The target is the flagellar protein FliJ from Alphaproteobacteria.

Target sequence: MSGKKNTFERLALKEHIEMTKKARDMRLLHEELKHTELMKQQIDDALAQTPKKTAATTGNELKSGNWFVEKILEQRTTIQNKCDFLENEVTTAQEKLSAARLRHAKASDKASERHKEIMLEKENKREADLPKRNIIRNV

Starting minibinder sequence: MSQRELRELLLREVQEAVTDIEEKQGYAPNEEIVAAARRHIREVERVLRDTPVSERVRQLLKIARLVLAFQLNVAESLLARERAARGEPS

Predicted starting complex, target first:
């Protein structure tokens, strides 16, 4: 067996593990953003469906409706801020994943190049050890 | 109890639930806020399921549940961040 090592294989494995962690982190952030956007849509739907005044609407029902509309408008600001924060976090996670993908690709390319070098050296050594002119007899 | 009295009671109780969470957000631990918000949401859901009310009151109760759900989401996010800062699993 050749005594040569392909240390780029271990580097490529390390970078693959890091890339996988960053992909998981980005996926989790995307899921949280999607959920938060759905909550924001619930606010918008609730505001569009604000109960109408009718002849039967009491003063207490009107006061309660106004109170709840105020409360949901306050939450809309909070949820919008959360959406904005998560969008920034997703952007940062995408940048980190892209960098990890590049590091993994470079390590994988170097591991492939080193593997080819090792295989060529093994082939050259095996050919140098064969008897000259009677290769068929060595089958 | 008259239907008017029932409506007034239910609307007051959900306003008190939302206010309870607002007040806690200034000083209570996030674990306590999460537990309280979840309890209030279950109570509103029980009323929506089990108590015949007018469509207007039903819509106001659904809005209250939504406000409580947003309050819960904020408290859960803060709790998760606190646990991450301490090195705990989220």
């Amino acid at each position: 067996m050749s005594g040569k090592k392909n240390t780029f294989e271990r580097l490529a494995l390390k970078e693959h593990i890091e890339m996988t962690k960053k992909a998981r982190d980005m996926r989790l952030l995307h899921e949280e953003l999607k959920h938060t956007e759905l909550m924001k849509q619930q606010i918008d739907d609730a505001l569009a469906q604000t109960p109408k005044k009718t002849a039967a609407t009491t003063g207490n029902e009107l006061k309660s409706g106004n109170w709840f509309v105020e409360k949901i408008l306050e939450q809309r600001t909070t949820i919008q801020n959360k959406c904005d924060f998560l969008e920034n976090e997703v952007t940062t996670a995408q940048e980190k994943l892209s960098a990890a993908r590049l590091r993994h690709a470079k390590a994988s390319d170097k591991a492939s190049e080193r593997h080819k070098e090792i295989m060529l050296e093994k082939e050259n050594k095996r050919e140098a050890d064969l008897p000259k002119r009677n290769i068929i007899r060595n089958v | 109890m008259s239907q008017r009295e029932l409506r007034e009671l239910l609307l007051r109780e959900v306003q008190e639930a939302v206010t309870d969470i607002e007040e806690k957000q200034g000083y209570a631990p996030n674990e306590e806020i999460v537990a309280a918000a979840r309890r209030h949401i279950r109570e509103v859901e029980r009323v929506l399921r089990d108590t015949p009310v007018s469509e207007r009151v039903r819509q106001l109760l659904k809005i209250a549940r939504l406000v409580l759900a947003f309050q819960l989401n904020v408290a859960e996010s803060l709790l998760a961040r606190e646990r991450a800062a301490r090195g705990e699993p989220s």

All structures and binding outcomes here are computed predictions, not measurements.

## Step 1: Val67Thr

Val67, on the binder's third helix, grazes target Lys71, Ile72 and Gln75. Would skipping Val67Thr mean missing a better binder?

No, predicted binding falls sharply, and the starting design remains the incumbent, the best so far. The variant cannot be placed reliably on the target. Threonine is about valine's size, so its polarity is the likely problem.

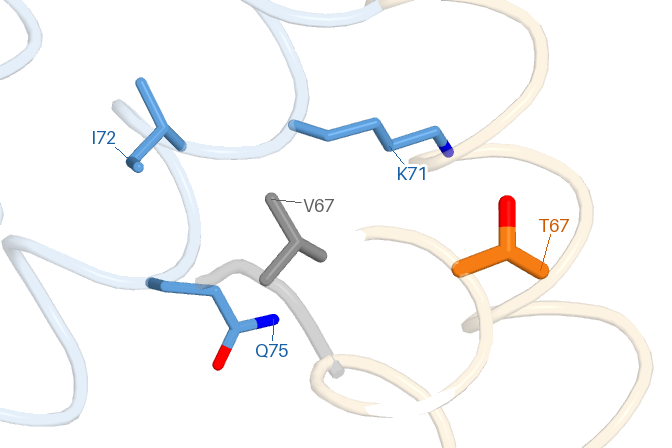
Val67Thr, overlaid on the starting pose, is shown with the old side chain gray, the new one orange, and target Lys71, Ile72 and Gln75 blue. Each close-up shows one of several predicted models, with close polar atoms joined by dashes; the description keeps to bonds found in a majority of the models.

## Step 2: Val18Met/Arg56Gly

On the binder's first helix, Val18 touches target Trp67. On its third, Arg56 lies against target Pro51 and Glu61 and hydrogen-bonds to the backbone of Lys52 and Glu61. Does binding survive Val18Met/Arg56Gly intact?

Yes, predicted binding is about level, so the incumbent stays. Met18 makes only glancing contact and Gly56 has no steady partner. The pose shifts, bringing binder Ile63 against target Ala46, which may offset the losses.

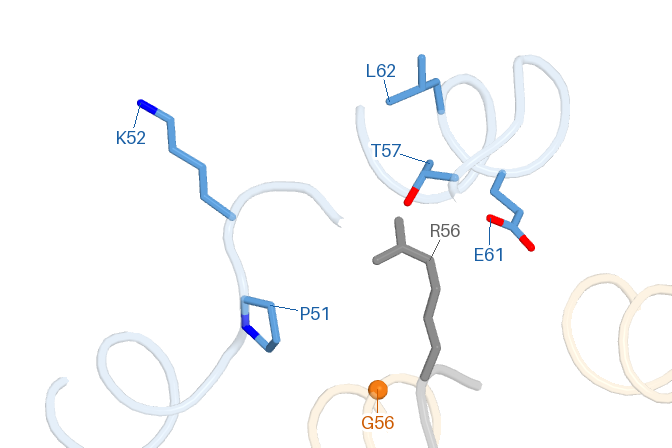
Arg56Gly is shown with target Pro51, Lys52 and Glu61.

## Step 3: Glu8Tyr

Binder Glu8 hydrogen-bonds to target Asn60. Is Glu8Tyr a good or bad idea for binding?

Neither, as modelled binding holds steady. Tyrosine leans on the same asparagine, apparently an even trade for the hydrogen bond.

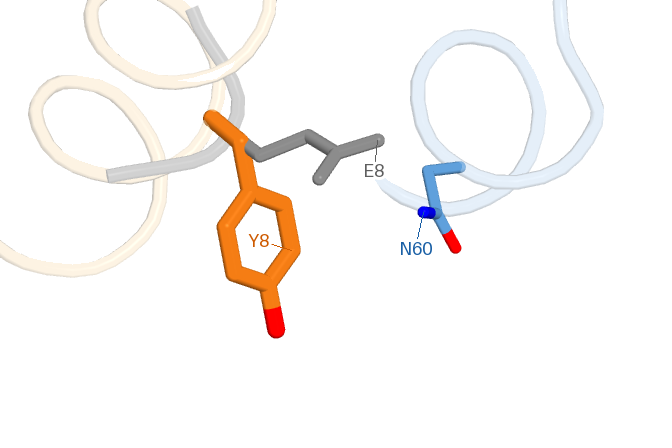
Glu8Tyr is shown beside target Asn60.

## Step 4: Arg56Glu/Leu66Gln

Binder Arg56 contacts target Pro51, Lys52 and Glu61, while binder Leu66 rests against target Gln42, Ile43 and Ile72. How does Arg56Glu/Leu66Gln change affinity?

It is predicted to lower it, and no dependable pose emerges. Glutamate may repel target Glu61, and glutamine may suit the isoleucines poorly, but the effects cannot be separated.

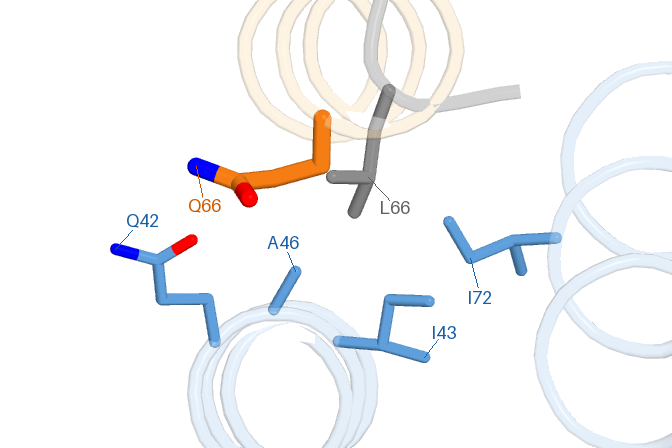
Leu66Gln is shown with target Gln42, Ile43 and Ile72.

## Step 5: Leu60His

Binder Leu60 brushes target Pro51, Glu61, Ser64 and Gly65. Would Leu60His be worth keeping?

Not especially, since predicted binding hardly changes. The histidine ring meets target Phe68, but the added contact brings no evident advantage.

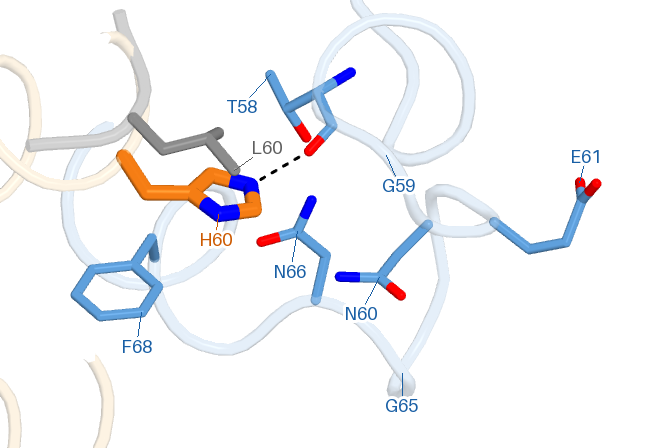
Leu60His is shown near target Glu61, Gly65 and Phe68.

## Step 6: Arg7Lys

Binder Arg7 forms a salt bridge with target Glu61. Would leaving out Arg7Lys mean overlooking a better binder?

No, it is expected to bind about equally well. Lysine keeps the charge but makes no lasting contact, suggesting that this bridge contributes little.

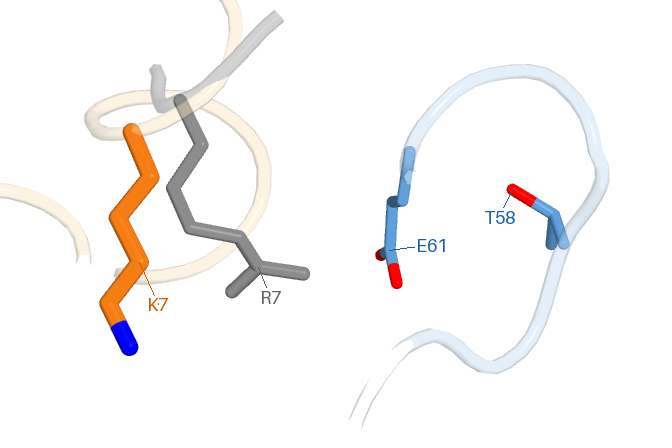
Arg7Lys is shown with target Thr58 and Glu61.

## Step 7: Ser77Asp

Binder Ser77 has no consistent partner on the target. Does binding withstand Ser77Asp?

Yes, it is essentially unchanged in the prediction. Aspartate forms a salt bridge with target Lys82 but also approaches the negative target Glu32, so attraction and repulsion may cancel.

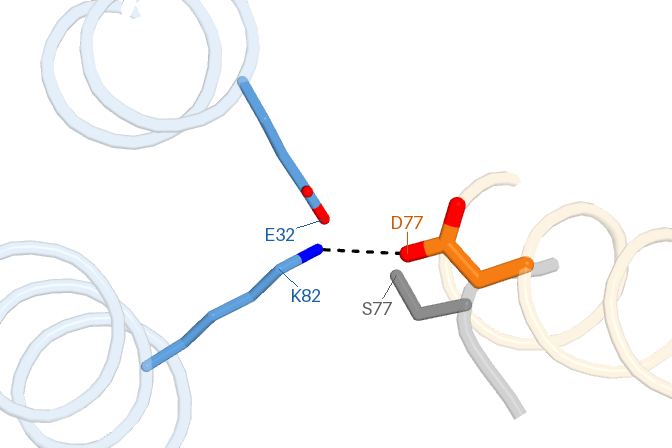
Ser77Asp is shown with target Glu32 and Lys82.

## Step 8: Val67Tyr

Binder Val67 lies at the edge of contact with target Lys71, Ile72 and Gln75. Is Val67Tyr a good or bad move?

A bad one by prediction, as binding drops. No trustworthy pose is available to explain why, though the large ring may not fit where valine does.

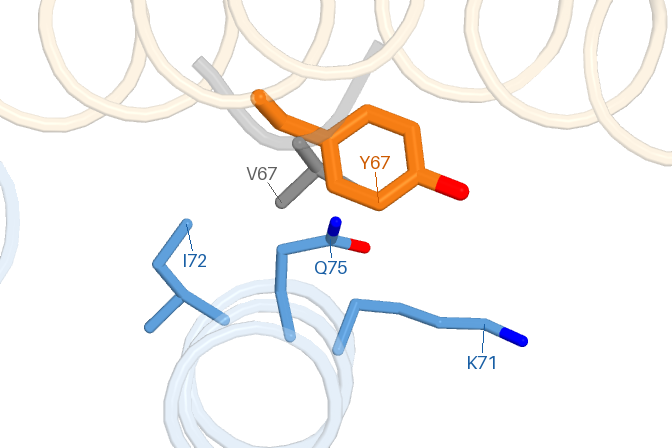
Val67Tyr is shown with target Lys71, Ile72 and Gln75.

## Step 9: Phe70Gly

Phe70, on the binder's third helix, presses against target Met39, Ile43, Gln75 and Ile79. What does Phe70Gly do to affinity?

Predicted affinity rises greatly, and this variant becomes the incumbent. Glycine scarcely reaches the target, but binder Ala69 now meets target Met39, the backbone of binder Asn73 hydrogen-bonds to target Lys82, and binder Ser77 bonds to target Glu32. Despite its contacts, the ring probably held the helix away from the target.

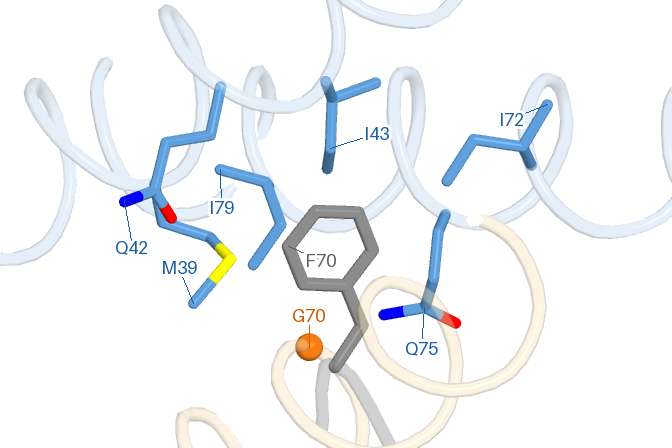
Phe70Gly is shown with target Met39, Ile43, Gln75 and Ile79.

## Step 10: Arg56Tyr

In the new incumbent, binder Arg56 only skims target Gly65. If Arg56Tyr were adopted, would it be worth keeping?

Yes, computed binding improves, and it joins Gly70 in the incumbent. Tyrosine lies against target Pro51, Ala55, Ala56 and Glu61 and hydrogen-bonds to the Glu61 backbone. Its broad ring plausibly fits this loop and helix end better than flexible arginine. The binder's first helix also gains contacts, including Arg4 with target Thr58.

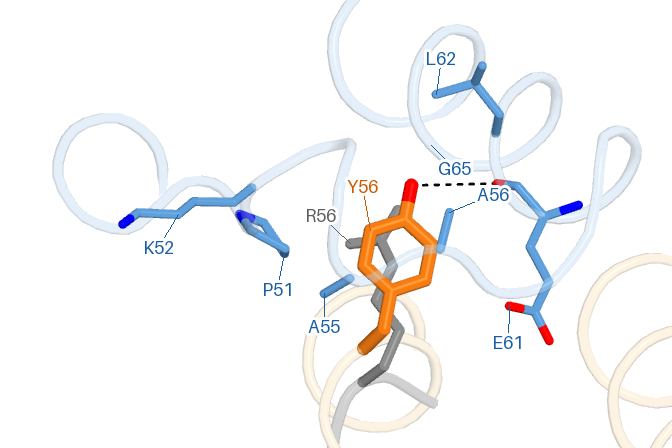
Arg56Tyr is shown with target Pro51, Ala55, Ala56 and Glu61.

## Step 11: Thr19Asn/Gly70Ala

Binder Thr19 lightly touches target Trp67, and the backbone of binder Gly70 hydrogen-bonds to target Gln75. Would dropping Thr19Asn/Gly70Ala mean missing a better binder?

Yes, it is predicted to bind better, and both replacements enter the incumbent. Asn19 settles against target Trp67, while Ala70 meets target Met39, Gln75 and Ile79. Alanine may fill a small gap, and it favors helices more than glycine does, but neither replacement can be credited alone.

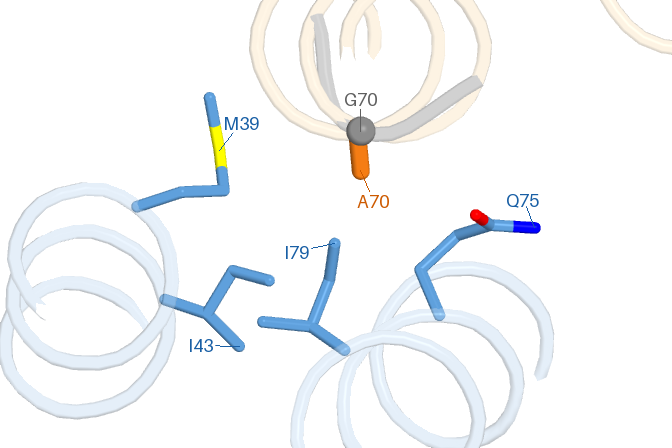
Gly70Ala is shown with target Met39, Gln75 and Ile79.

## Step 12: Ala70Leu

Binder Ala70 sits against target Met39, Gln75 and Ile79. Does binding come through Ala70Leu intact?

No, modelled binding weakens greatly. Leucine additionally reaches target Ile43, but binder Ala69 loses target Met39, and binder Asn73 moves from target Ile79 to Met39. This resembles the arrangement with Phe70, suggesting that bulk here again props the helices apart.

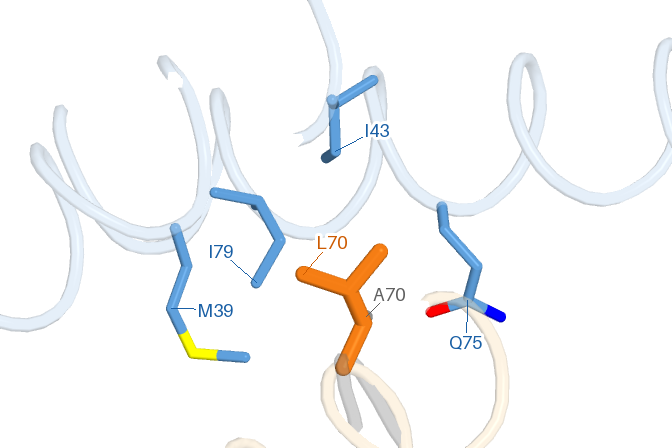
Ala70Leu is shown with target Met39, Ile43, Gln75 and Ile79.

## Step 13: Asn73Tyr

Binder Asn73 touches target Ile79 and hydrogen-bonds to target Lys82. Is Asn73Tyr good or bad for binding?

Neither, really, as predicted binding stays level. Tyrosine contacts target His35, Thr36 and Lys82 and hydrogen-bonds to target Glu32 and Thr36. Binder Ala69 and Ala70 lose some packing, which may cancel those gains.

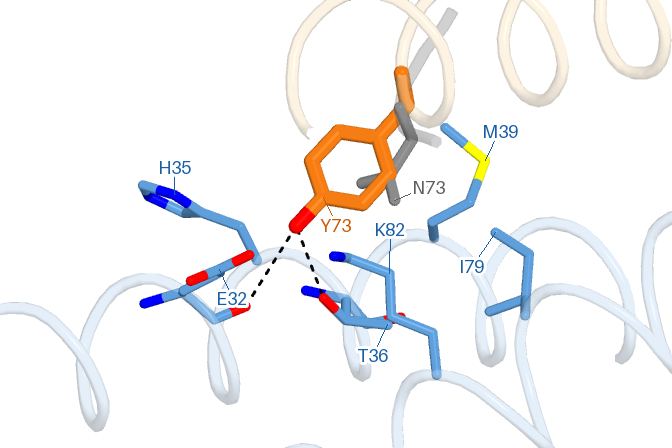
Asn73Tyr is shown with target Glu32, His35, Thr36 and Lys82.

## Step 14: Arg4Met

Binder Arg4 rests on target Thr58. How does Arg4Met affect affinity?

Computed affinity stays about the same. Methionine keeps the contact, which therefore seems not to need a positive charge.

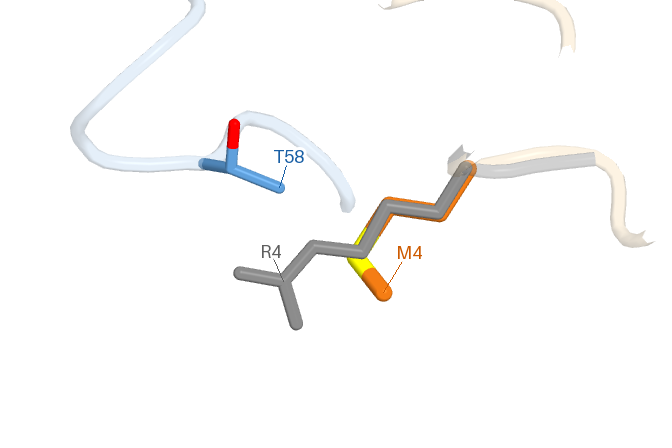
Arg4Met is shown beside target Thr58.

## Step 15: Val18Ile

Binder Val18 now contacts target Trp67 and Lys71. Would Val18Ile earn a place in the design?

Not particularly, because predicted binding barely moves. Isoleucine keeps target Trp67 and trades Lys71 for Phe68, so this aromatic patch appears to tolerate a slightly larger nonpolar group.

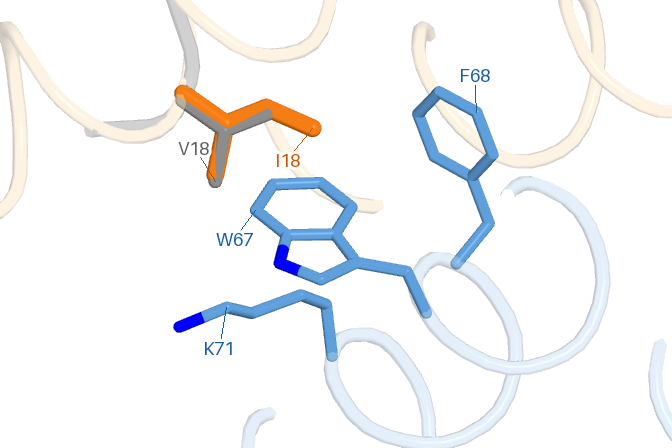
Val18Ile is shown with target Trp67, Phe68 and Lys71.

## Step 16: Val18Ile/Leu60Tyr

Binder Val18 touches target Trp67 and Lys71, and binder Leu60 fits against target Pro51, Ser64 and Gly65. Would passing over Val18Ile/Leu60Tyr forfeit a better binder?

No, predicted binding declines. Ile18 retains target Trp67, Tyr60 exchanges target Ser64 for Phe68, and binder Leu11 loses target Glu61 and Ser64. Since Val18Ile alone is neutral, tyrosine is the likelier cause. It may crowd a site that accepts the smaller histidine in the starting design.

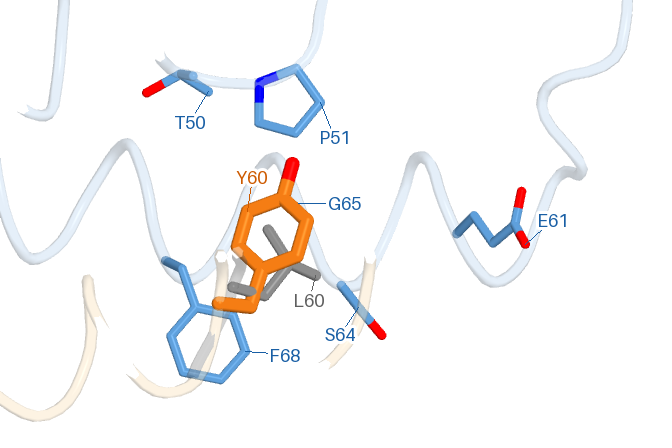
Leu60Tyr is shown with target Pro51, Ser64, Gly65 and Phe68.

## Step 17: Gln59Met/Val67Phe

Binder Gln59 contacts target Pro51, and binder Val67 now nestles against target Lys71 and Ile72. Does binding hold up under Gln59Met/Val67Phe?

No, it weakens in the prediction. Met59 adds target Gln49, while Phe67 swaps target Ile72 for Gln75. Neither replacement is tested alone, although the Val67Tyr result casts suspicion on the ring.

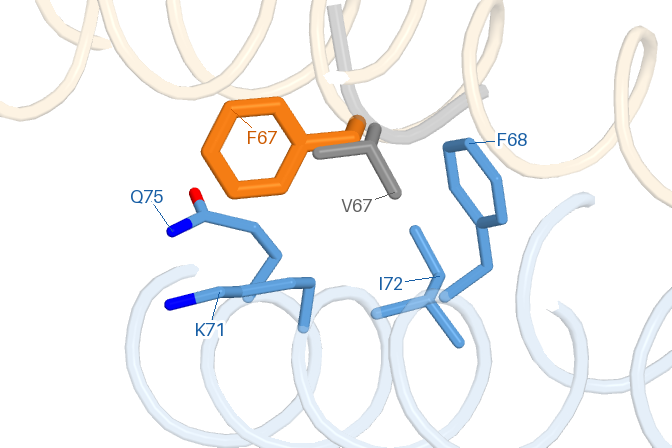
Val67Phe is shown with target Lys71, Ile72 and Gln75.

## Step 18: Ala69Glu

Binder Ala69 lies against target Met39. Does Ala69Glu help or hurt binding?

Neither, as modelled binding holds. Glutamate only brushes the methionine, suggesting that close packing at this position is dispensable.

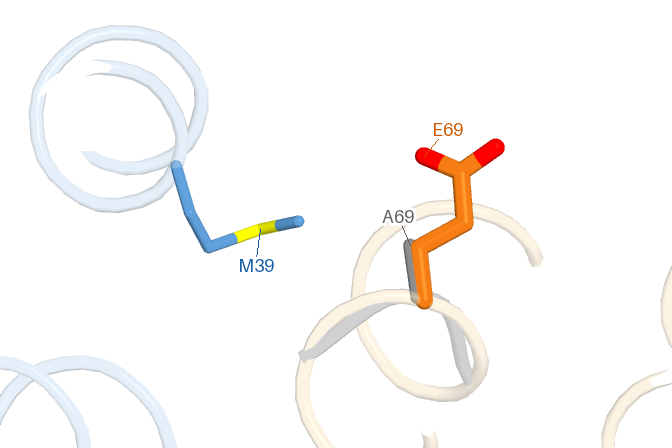
Ala69Glu is shown beside target Met39.

## Step 19: Arg4Glu/Gln71Met

Binder Arg4 touches target Thr58, and binder Gln71 just reaches target Gln75. Would Arg4Glu/Gln71Met be worth adopting?

Not especially, since expected binding changes little. Glu4 keeps target Thr58 and Met71 sits more firmly on target Gln75, while binder Asn19 loses its packing with target Trp67. Both sites seem tolerant, though opposing effects could be hidden.

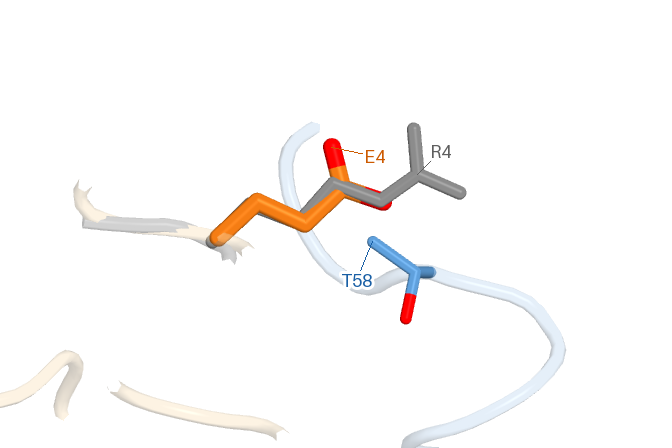
Arg4Glu is shown beside target Thr58.

## What the target wants

The best design overall is the incumbent from step 11. It carries Thr19Asn/Arg56Tyr/Phe70Ala and is predicted to bind far better than the start, with a confidently modelled interface.

Final sequence: MSQRELRELLLREVQEAVNDIEEKQGYAPNEEIVAAARRHIREVERVLRDTPVSEYVRQLLKIARLVLAAQLNVAESLLARERAARGEPS

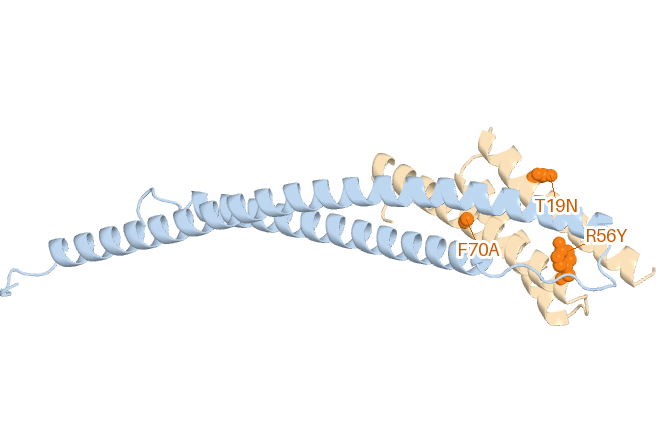
The final complex is shown with the target pale blue, the binder pale orange, and the side chains that differ from the start as orange spheres.

Above all, the predictions favor a very small residue at binder position 70, facing target Met39, Gln75 and Ile79. Glycine or alanine serves, whereas leucine and phenylalanine cost heavily. They also favor tyrosine at binder position 56, against the target loop around Pro51, and compact, nonpolar valine at 67, against target Lys71 and Ile72.

In the model, binder Val14, Gln15, Val18, Asn19, Ile63 and Ala64 cover the aromatic patch of target Trp67 and Phe68, while polar Asn73, Ser77 and Arg81 on the binder engage the charged patch of target Glu32 and Lys82. Several of these positions are untested. Leucine remains a sound choice at binder positions 60 and 66, and the replacements tried at 4, 7, 8, 69, 73 and 77 make little predicted difference.

The predictions argue against bulk at binder position 70, threonine or an aromatic ring at 67, probably tyrosine at 60, and glutamate at 56 combined with glutamine at 66. They favor side chains sized to the available space, since extra contacts alone often bring no gain.